# Substitutions in a minibinder against a DUF501 domain-containing protein

The target is a DUF501 domain-containing protein from Actinomycetota.

Target sequence: MTATQGSGASSSASSADADAVRRLIGRDPHAGFRVAVRCPFGAPAVIENAPVDEQGRPFPTREWLTCRVLATAVSRLEADGGVRMLEHDDLMAVPLAEAHARHQAVHDGHRVAGAGHPDHVKCLHAHLAFALAEGGNPVGDWIMDRTGAAWPPTCCAGDAP

Starting binder sequence: SDGSMTPEEIARLIEENLPYMTERDYAVIMAVLAFIEGKIAGDPDRADEWRRIGTDEFLRKIAEIRARAAR

Predicted structure:
């Protein structure tokens, strides 16, 4: 995956984006979200939440995976024990710590999914979302290899209605 | 050698590649080096394995930084 868009790709969300995200996640997105990654069909695949909610409370999940095809595949992997599999894969220990460190560098010191330790995964959806938002990383590759889903997906737009 | 790097060798490579590193690159490298030290302290029976893993990932990161700079 090279680049998702040429120029002016990132911007504040439109009302159409808010409607699409609501359909994809089943609830209104928080104010101040932006679309971080679009699938090739234009649908939001990853959104980034604001660091705090409207009440000023910290928002621990910064990147949300909104592509339903990917989210469903990742949920299957989690149900099959994927979190523990990743945490116990010694070859992934450093890539996981690196992903957390990069997330900390851009998100006010918070690890992915609000993890308290660089060994902890907590949520594969959060890891895949962050990986896609930064143009790919080894943790995202690990997840994708085990889901059987493709990125870019062929059906993100078809999943909306 | 056993496939690991000494602290001096690591420091030299960081110094040689500083012109190509962002502040974020540097912060991540430092965090990972600290992580590996923690693994070694907490799992001394596998210290040589953790040193090799850390060396391999450090070198991979340096190569990524250089490849990005060359583009």
């Amino acid at each position: 995956m090279t680049a998702t868009q040429g120029s002016g790709a990132s911007s504040s969300a439109s009302s159409a984006d808010a409607d699409a995200v609501r359909r994809l996640i089943g609830r209104d997105p928080h104010a101040g979200f932006r679309v971080a990654v679009r699938c090739p069909f234009g649908a939001p695949a990853v959104i980034e939440n604001a660091p705090v909610d409207e009440q000023g409370r910290p928002f621990p999940t910064r990147e949300w995976l909104t592509c339903r095809v990917l989210a469903t595949a990742v949920s299957r992997l989690e149900a099959d024990g994927g979190v523990r599999m990743l945490e116990h894969d010694d070859l992934m220990a450093v890539p996981l710590a690196e992903a957390h460190a990069r997330h900390q560098a851009v998100h006010d010191g918070h690890r992915v999914a609000g993890a308290g330790h660089p060994d902890h995964v907590k949520c594969l959806h959060a890891h895949l979302a962050f990986a896609l938002a930064e143009g790919g990383n080894p943790v995202g590759d690990w997840i994708m290899d085990r889901t059987g889903a493709a990125w870019p997906p062929t059906c993100c737009a078809g999943d909306a209605p | 050698s056993d496939g690991s790097m000494t602290p001096e060798e690591i420091a030299r490579l960081i110094e040689e590649n500083l012109p190509y590193m962002t502040e974020r690159d540097y912060a991540v490298i430092m965090a990972v080096l600290a992580f590996i030290e923690g693994k070694i302290a907490g799992d001394p029976d596998r210290a040589d394995e953790w040193r090799r893993i850390g060396t391999d990932e450090f070198l991979r990161k340096i190569a990524e930084i250089r490849a990005r700079a060359a583009r």

All structures and binding outcomes here are computed, not measured.

## Candidate 1: W50K

The W50K variant is predicted to bind the target less tightly than the incumbent, which is the starting design. W50, on binder helix 3, rests against target A93, and with lysine there the binder cannot be placed reliably. A flexible, charged side chain is probably a poor replacement for a broad ring covering a methyl group.

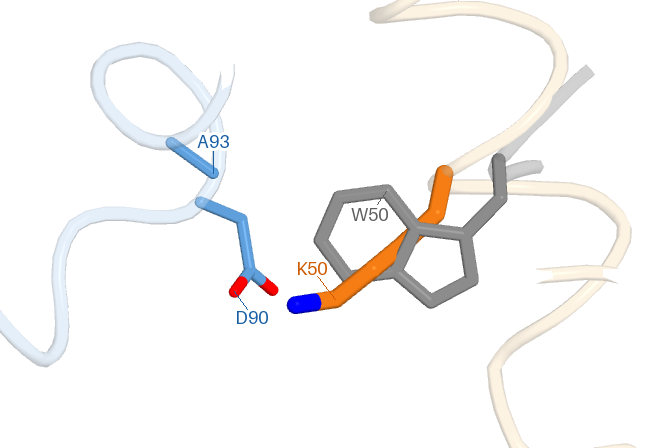
W50K beside target D90 and A93, with the old side chain gray, the new one orange and target residues blue. Throughout, dashed lines are the polar contacts of just the one model drawn; the text counts only contacts that most of the models share.

## Candidate 2: A31N and F35V

The A31N/F35V variant's affinity is estimated to be lower than the incumbent's. On binder helix 2, A31 only grazes target A101, whereas F35 lies against target A93, V94, A97, P118 and D119. The variant's binding mode is uncertain. Valine may be too short to span this patch of helix and loop, though the asparagine could also contribute.

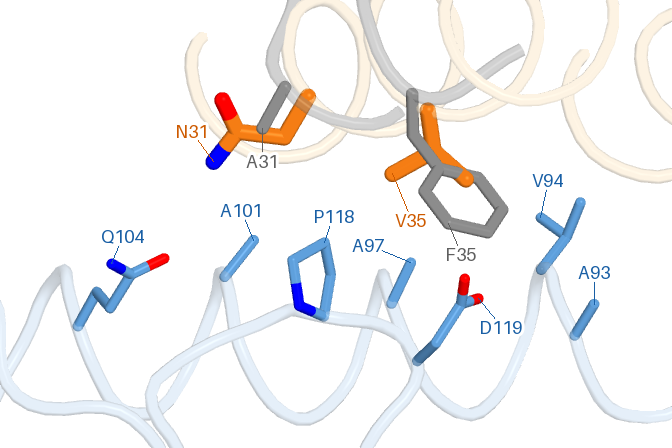
F35V and A31N with target A93, V94, A97, A101, P118 and D119.

## Candidate 3: F35H and K61E

The predicted effect of F35H with K61E, judged against the incumbent, is a reduction in binding. Histidine puts a smaller, more polar ring where F35 meets a largely nonpolar patch. Binder K61 has no steady partner, but glutamate there adds negative charge against an acidic site. Either change could matter, and no dependable structure separates them.

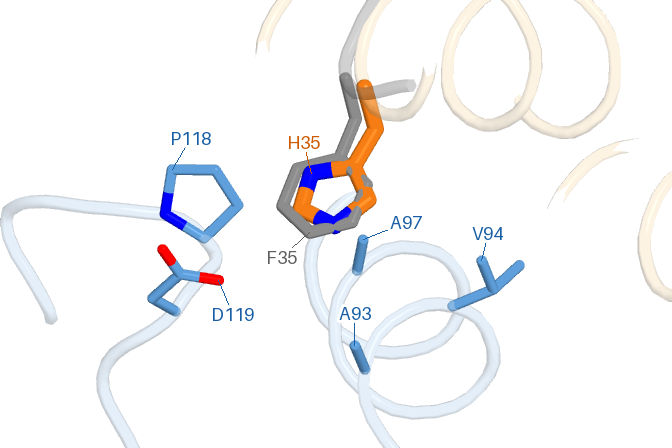
F35H with target A93, V94, A97, P118 and D119.

## Candidate 4: E64R

The complex between the target and the E64R variant is predicted to be tighter than the incumbent's. Neither side chain at this helix 3 position makes steady contact with the target. Elsewhere, binder I53 gains contact with target V94, and binder K61 forms a salt bridge with target E98 while also nearing the positive target R102. The benefit seems indirect, perhaps through overall charge or a small shift of the helix. E64R is carried forward.

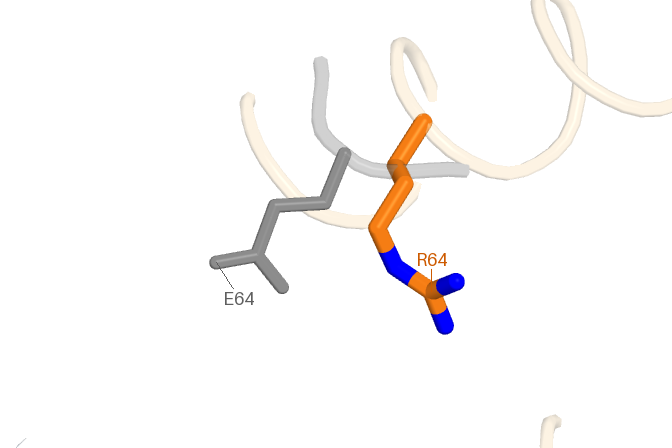
E64R, with no target residue close enough to be drawn.

## Candidate 5: E57W

The E57W variant's affinity is estimated to be far lower than that of the new incumbent. E57, on binder helix 3, touches target V94 and sits near the similarly charged target E98. Removing that repulsion looks attractive, yet the variant has no well-defined binding mode. The large ring may be hard to accommodate among its present neighbors.

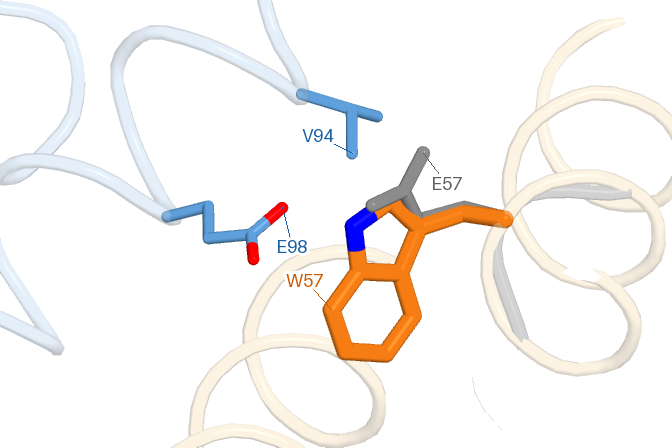
E57W with target V94 and E98.

## Candidate 6: V28A, V32I and E57R

The computed effect of V28A, V32I and E57R is a large reduction in binding. In the incumbent, binder V28 nestles against target E98, A101 and R102, and binder V32 also meets E98. Arginine at 57 could in principle pair with that glutamate, but the variant's contacts are unresolved. Shrinking one valine and enlarging the other may spoil the fit of helix 2.

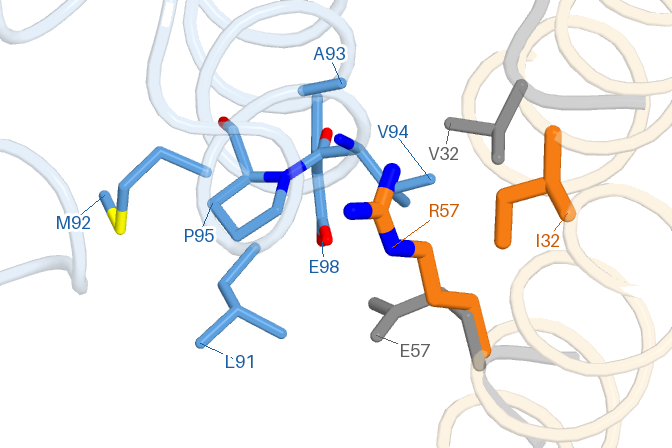
E57R and V32I with target residues including V94, P95 and E98.

## Candidate 7: I53K

The I53K variant is modelled as binding far less tightly than the incumbent. I53, on binder helix 3, makes a hydrophobic contact with target V94, and the variant finds no convincing position on the target. In these surroundings, lysine apparently does not make up for the branched nonpolar side chain it replaces.

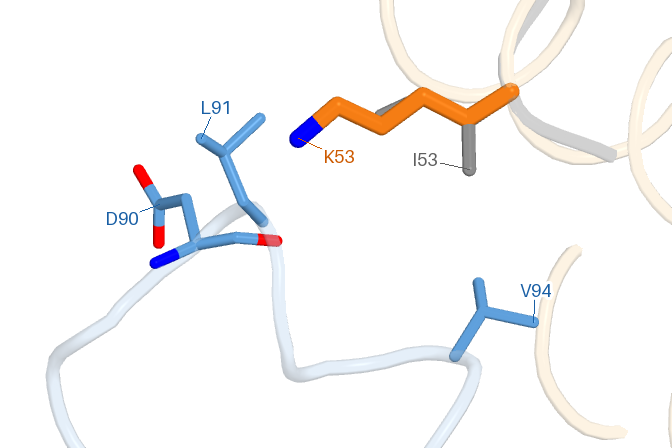
I53K with target D90, L91 and V94.

## Candidate 8: R24P

The R24P variant's estimated affinity falls far below the incumbent's. R24, early in binder helix 2, lies along target A105 and V106, while proline's contacts cannot be assigned. Proline lacks arginine's reach and restricts the backbone, which may be costly with the rest of the interface unchanged.

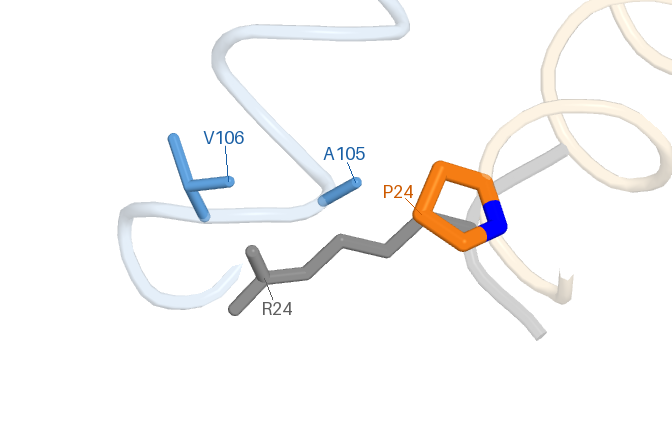
R24P with target A105 and V106.

## Candidate 9: R46A and E57F

Judged against the incumbent, R46A with E57F is expected to reduce binding sharply. Alanine cannot keep the salt bridge from binder loop residue R46 to target D90, and phenylalanine adds bulk where E57 meets target V94. The lost charge pair is a plausible cause, but the complex is poorly defined and neither substitution is tested alone.

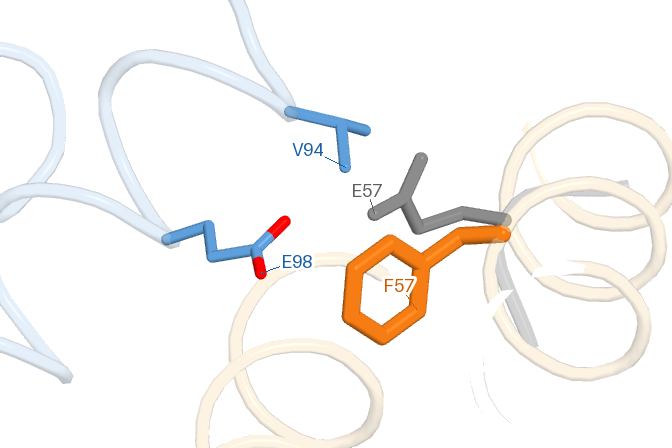
E57F with target V94 and E98.

## Candidate 10: V32R

The complex with the V32R variant is predicted to be much weaker than the incumbent's. Binder V32 sits against target E98, so arginine might seem a natural partner, but no trustworthy arrangement emerges. This position probably needs compact packing more than a complementary charge.

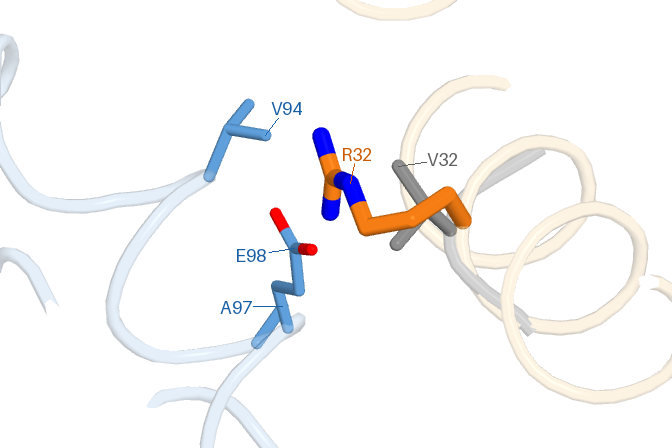
V32R with target V94, A97 and E98.

## Candidate 11: F35R, R46L and E57M

The F35R/R46L/E57M variant's affinity is estimated to be far lower than the incumbent's. It gives up both the aromatic ring between target A97 and P118 and the salt bridge to target D90, and its placement is unclear. Those losses likely outweigh any relief from removing the negative charge near target E98.

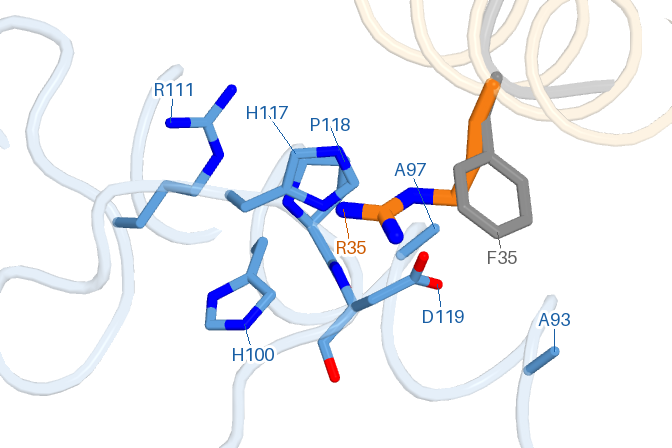
F35R with target residues including A93, A97, P118 and D119.

## Candidate 12: R24E and V28L

The modelled effect of R24E with V28L is a large loss of binding. Glutamate shortens the side chain beside target A105 and V106 and reverses its charge, while leucine may crowd target A101 and R102, where valine fits. Without reliable new contacts, the loss cannot be pinned on either.

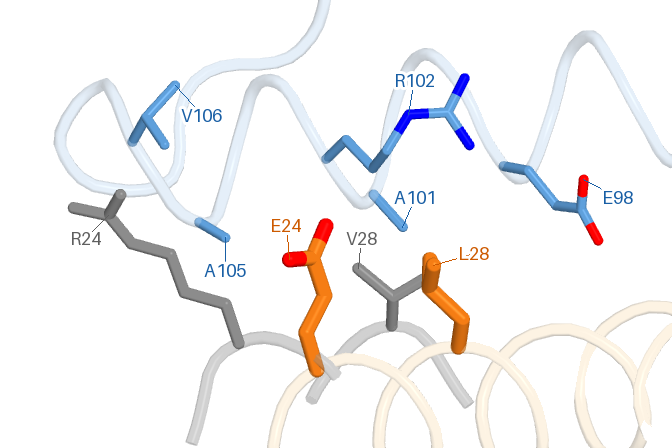
V28L and R24E with target E98, A101, R102, A105 and V106.

## Candidate 13: A31E, K39Y and R46N

The A31E/K39Y/R46N variant is predicted to hold the target far less tightly than the incumbent does. Binder K39 and R46 pair with target D119 and D90, respectively, and neutral replacements cannot form those salt bridges. A31E also brings an acid near target A101. The resulting geometry is uncertain, but poorer charge matching is a reasonable explanation.

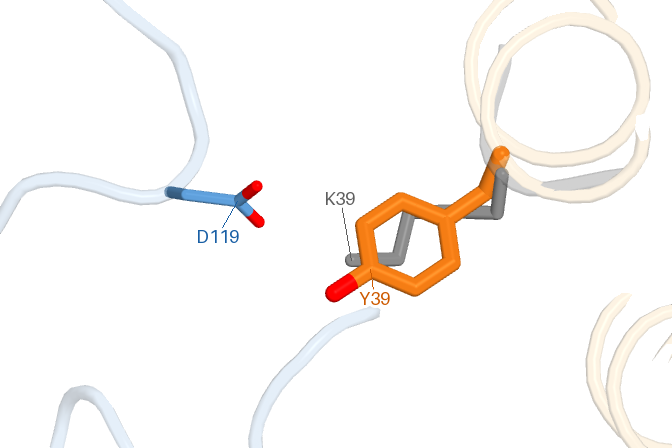
K39Y with target D119.

## Candidate 14: R24Q, V32L and E57K

The R24Q/V32L/E57K variant's computed affinity is much lower than the incumbent's. The replaced side chains touch target A105 and V106, E98, and V94, respectively, and no clear interface forms with the new ones. As in candidate 6, a positive charge at binder 57 appears insufficient when helix 2 is also altered.

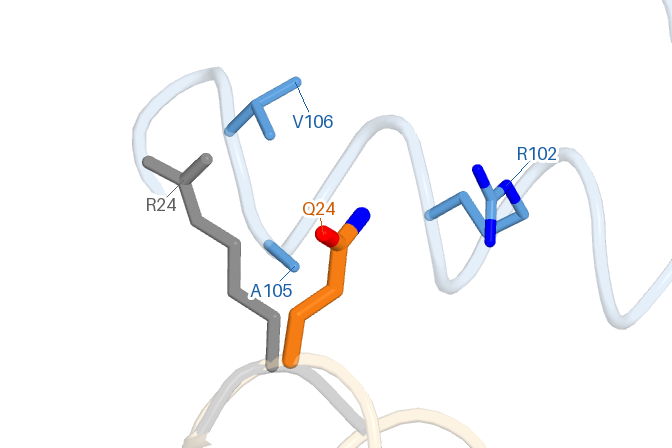
R24Q with target R102, A105 and V106.

## Candidate 15: R24P, I53K and E57W

The predicted effect of R24P, I53K and E57W, judged against the incumbent, is a large improvement in binding. Binder W57 lies across target V94 and E98 and hydrogen-bonds to E98, replacing a repulsive pairing. Binder K53 lightly brushes target D90, L91 and V94, and P24 retains only a glancing contact with target A105. Binder F35 loses touch with target D119, and binder K61 loses its bridge to target E98.

Each of these substitutions alone is predicted to be far worse, so their effects depend on one another. Perhaps flexible lysine leaves tryptophan room over target V94 that isoleucine denies it. The contacts do not explain proline's role. All three are carried forward.

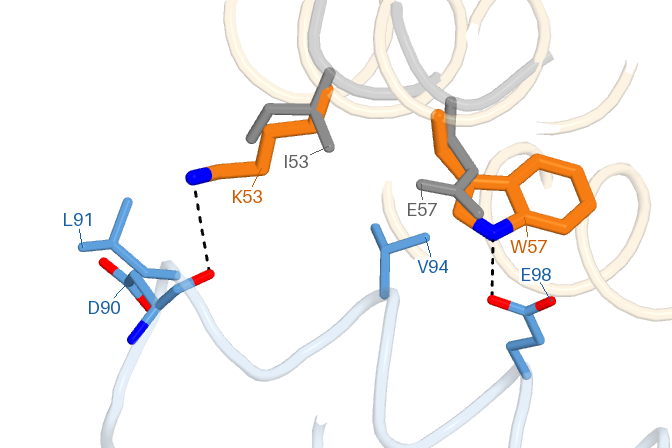
E57W and I53K with target D90, L91, V94 and E98.

## Candidate 16: E49T and R64F

The complex with the E49T/R64F variant is predicted to be tighter than the incumbent's. Threonine at binder 49 removes a negative charge near target D90 and makes no lasting contact itself. F64, like R64, has no steady target partner, while the salt bridge from binder K61 to target E98 returns. Reduced repulsion may explain the gain, although the two substitutions are not separated. Both are kept.

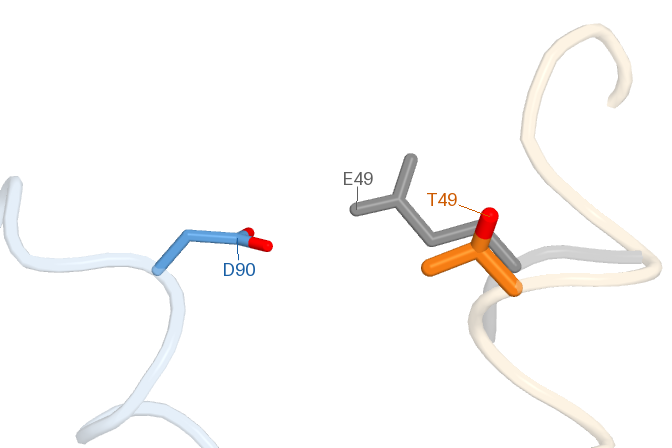
E49T with target D90.

## The resulting design

Candidate 16 is the best design overall, with predicted binding far better than the start and a confidently modelled interface. It carries R24P, E49T, I53K, E57W and E64F relative to the starting binder.

Final sequence: SDGSMTPEEIARLIEENLPYMTEPDYAVIMAVLAFIEGKIAGDPDRADTWRRKGTDWFLRKIAFIRARAAR

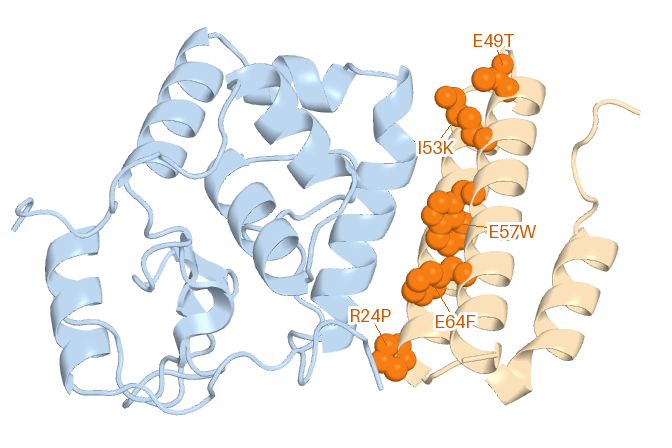
The final complex, with the target pale blue, the binder pale orange and side chains that differ from the start as orange spheres.

## What this target wants from a binder

The predictions favor a nonpolar center laid along the target's helix. On binder helix 2, that means compact valines at 28 and 32 against target A101, R102 and E98, and phenylalanine at 35 across target A93, V94, A97 and P118. On helix 3, they favor tryptophan at 50 over target A93. Tryptophan at 57 covers target V94 and E98, but is favored only in the designs that also carry P24 and K53.

Around this center, the favored binder meets acids with bases: K39 pairs with target D119, R46 with target D90 and K61 with target E98. Binder K53 also hydrogen-bonds to the backbone of target D90, and nearby binder position 49 is neutral.

The predictions disfavor long, charged replacements at binder 32 and 50. Replacing F35, resizing V28 or removing the K39 and R46 salt bridges also looks unfavorable, though that evidence comes only from combined substitutions. Positions 24, 53 and 57 are best judged together, since single substitutions there do not anticipate the combined prediction.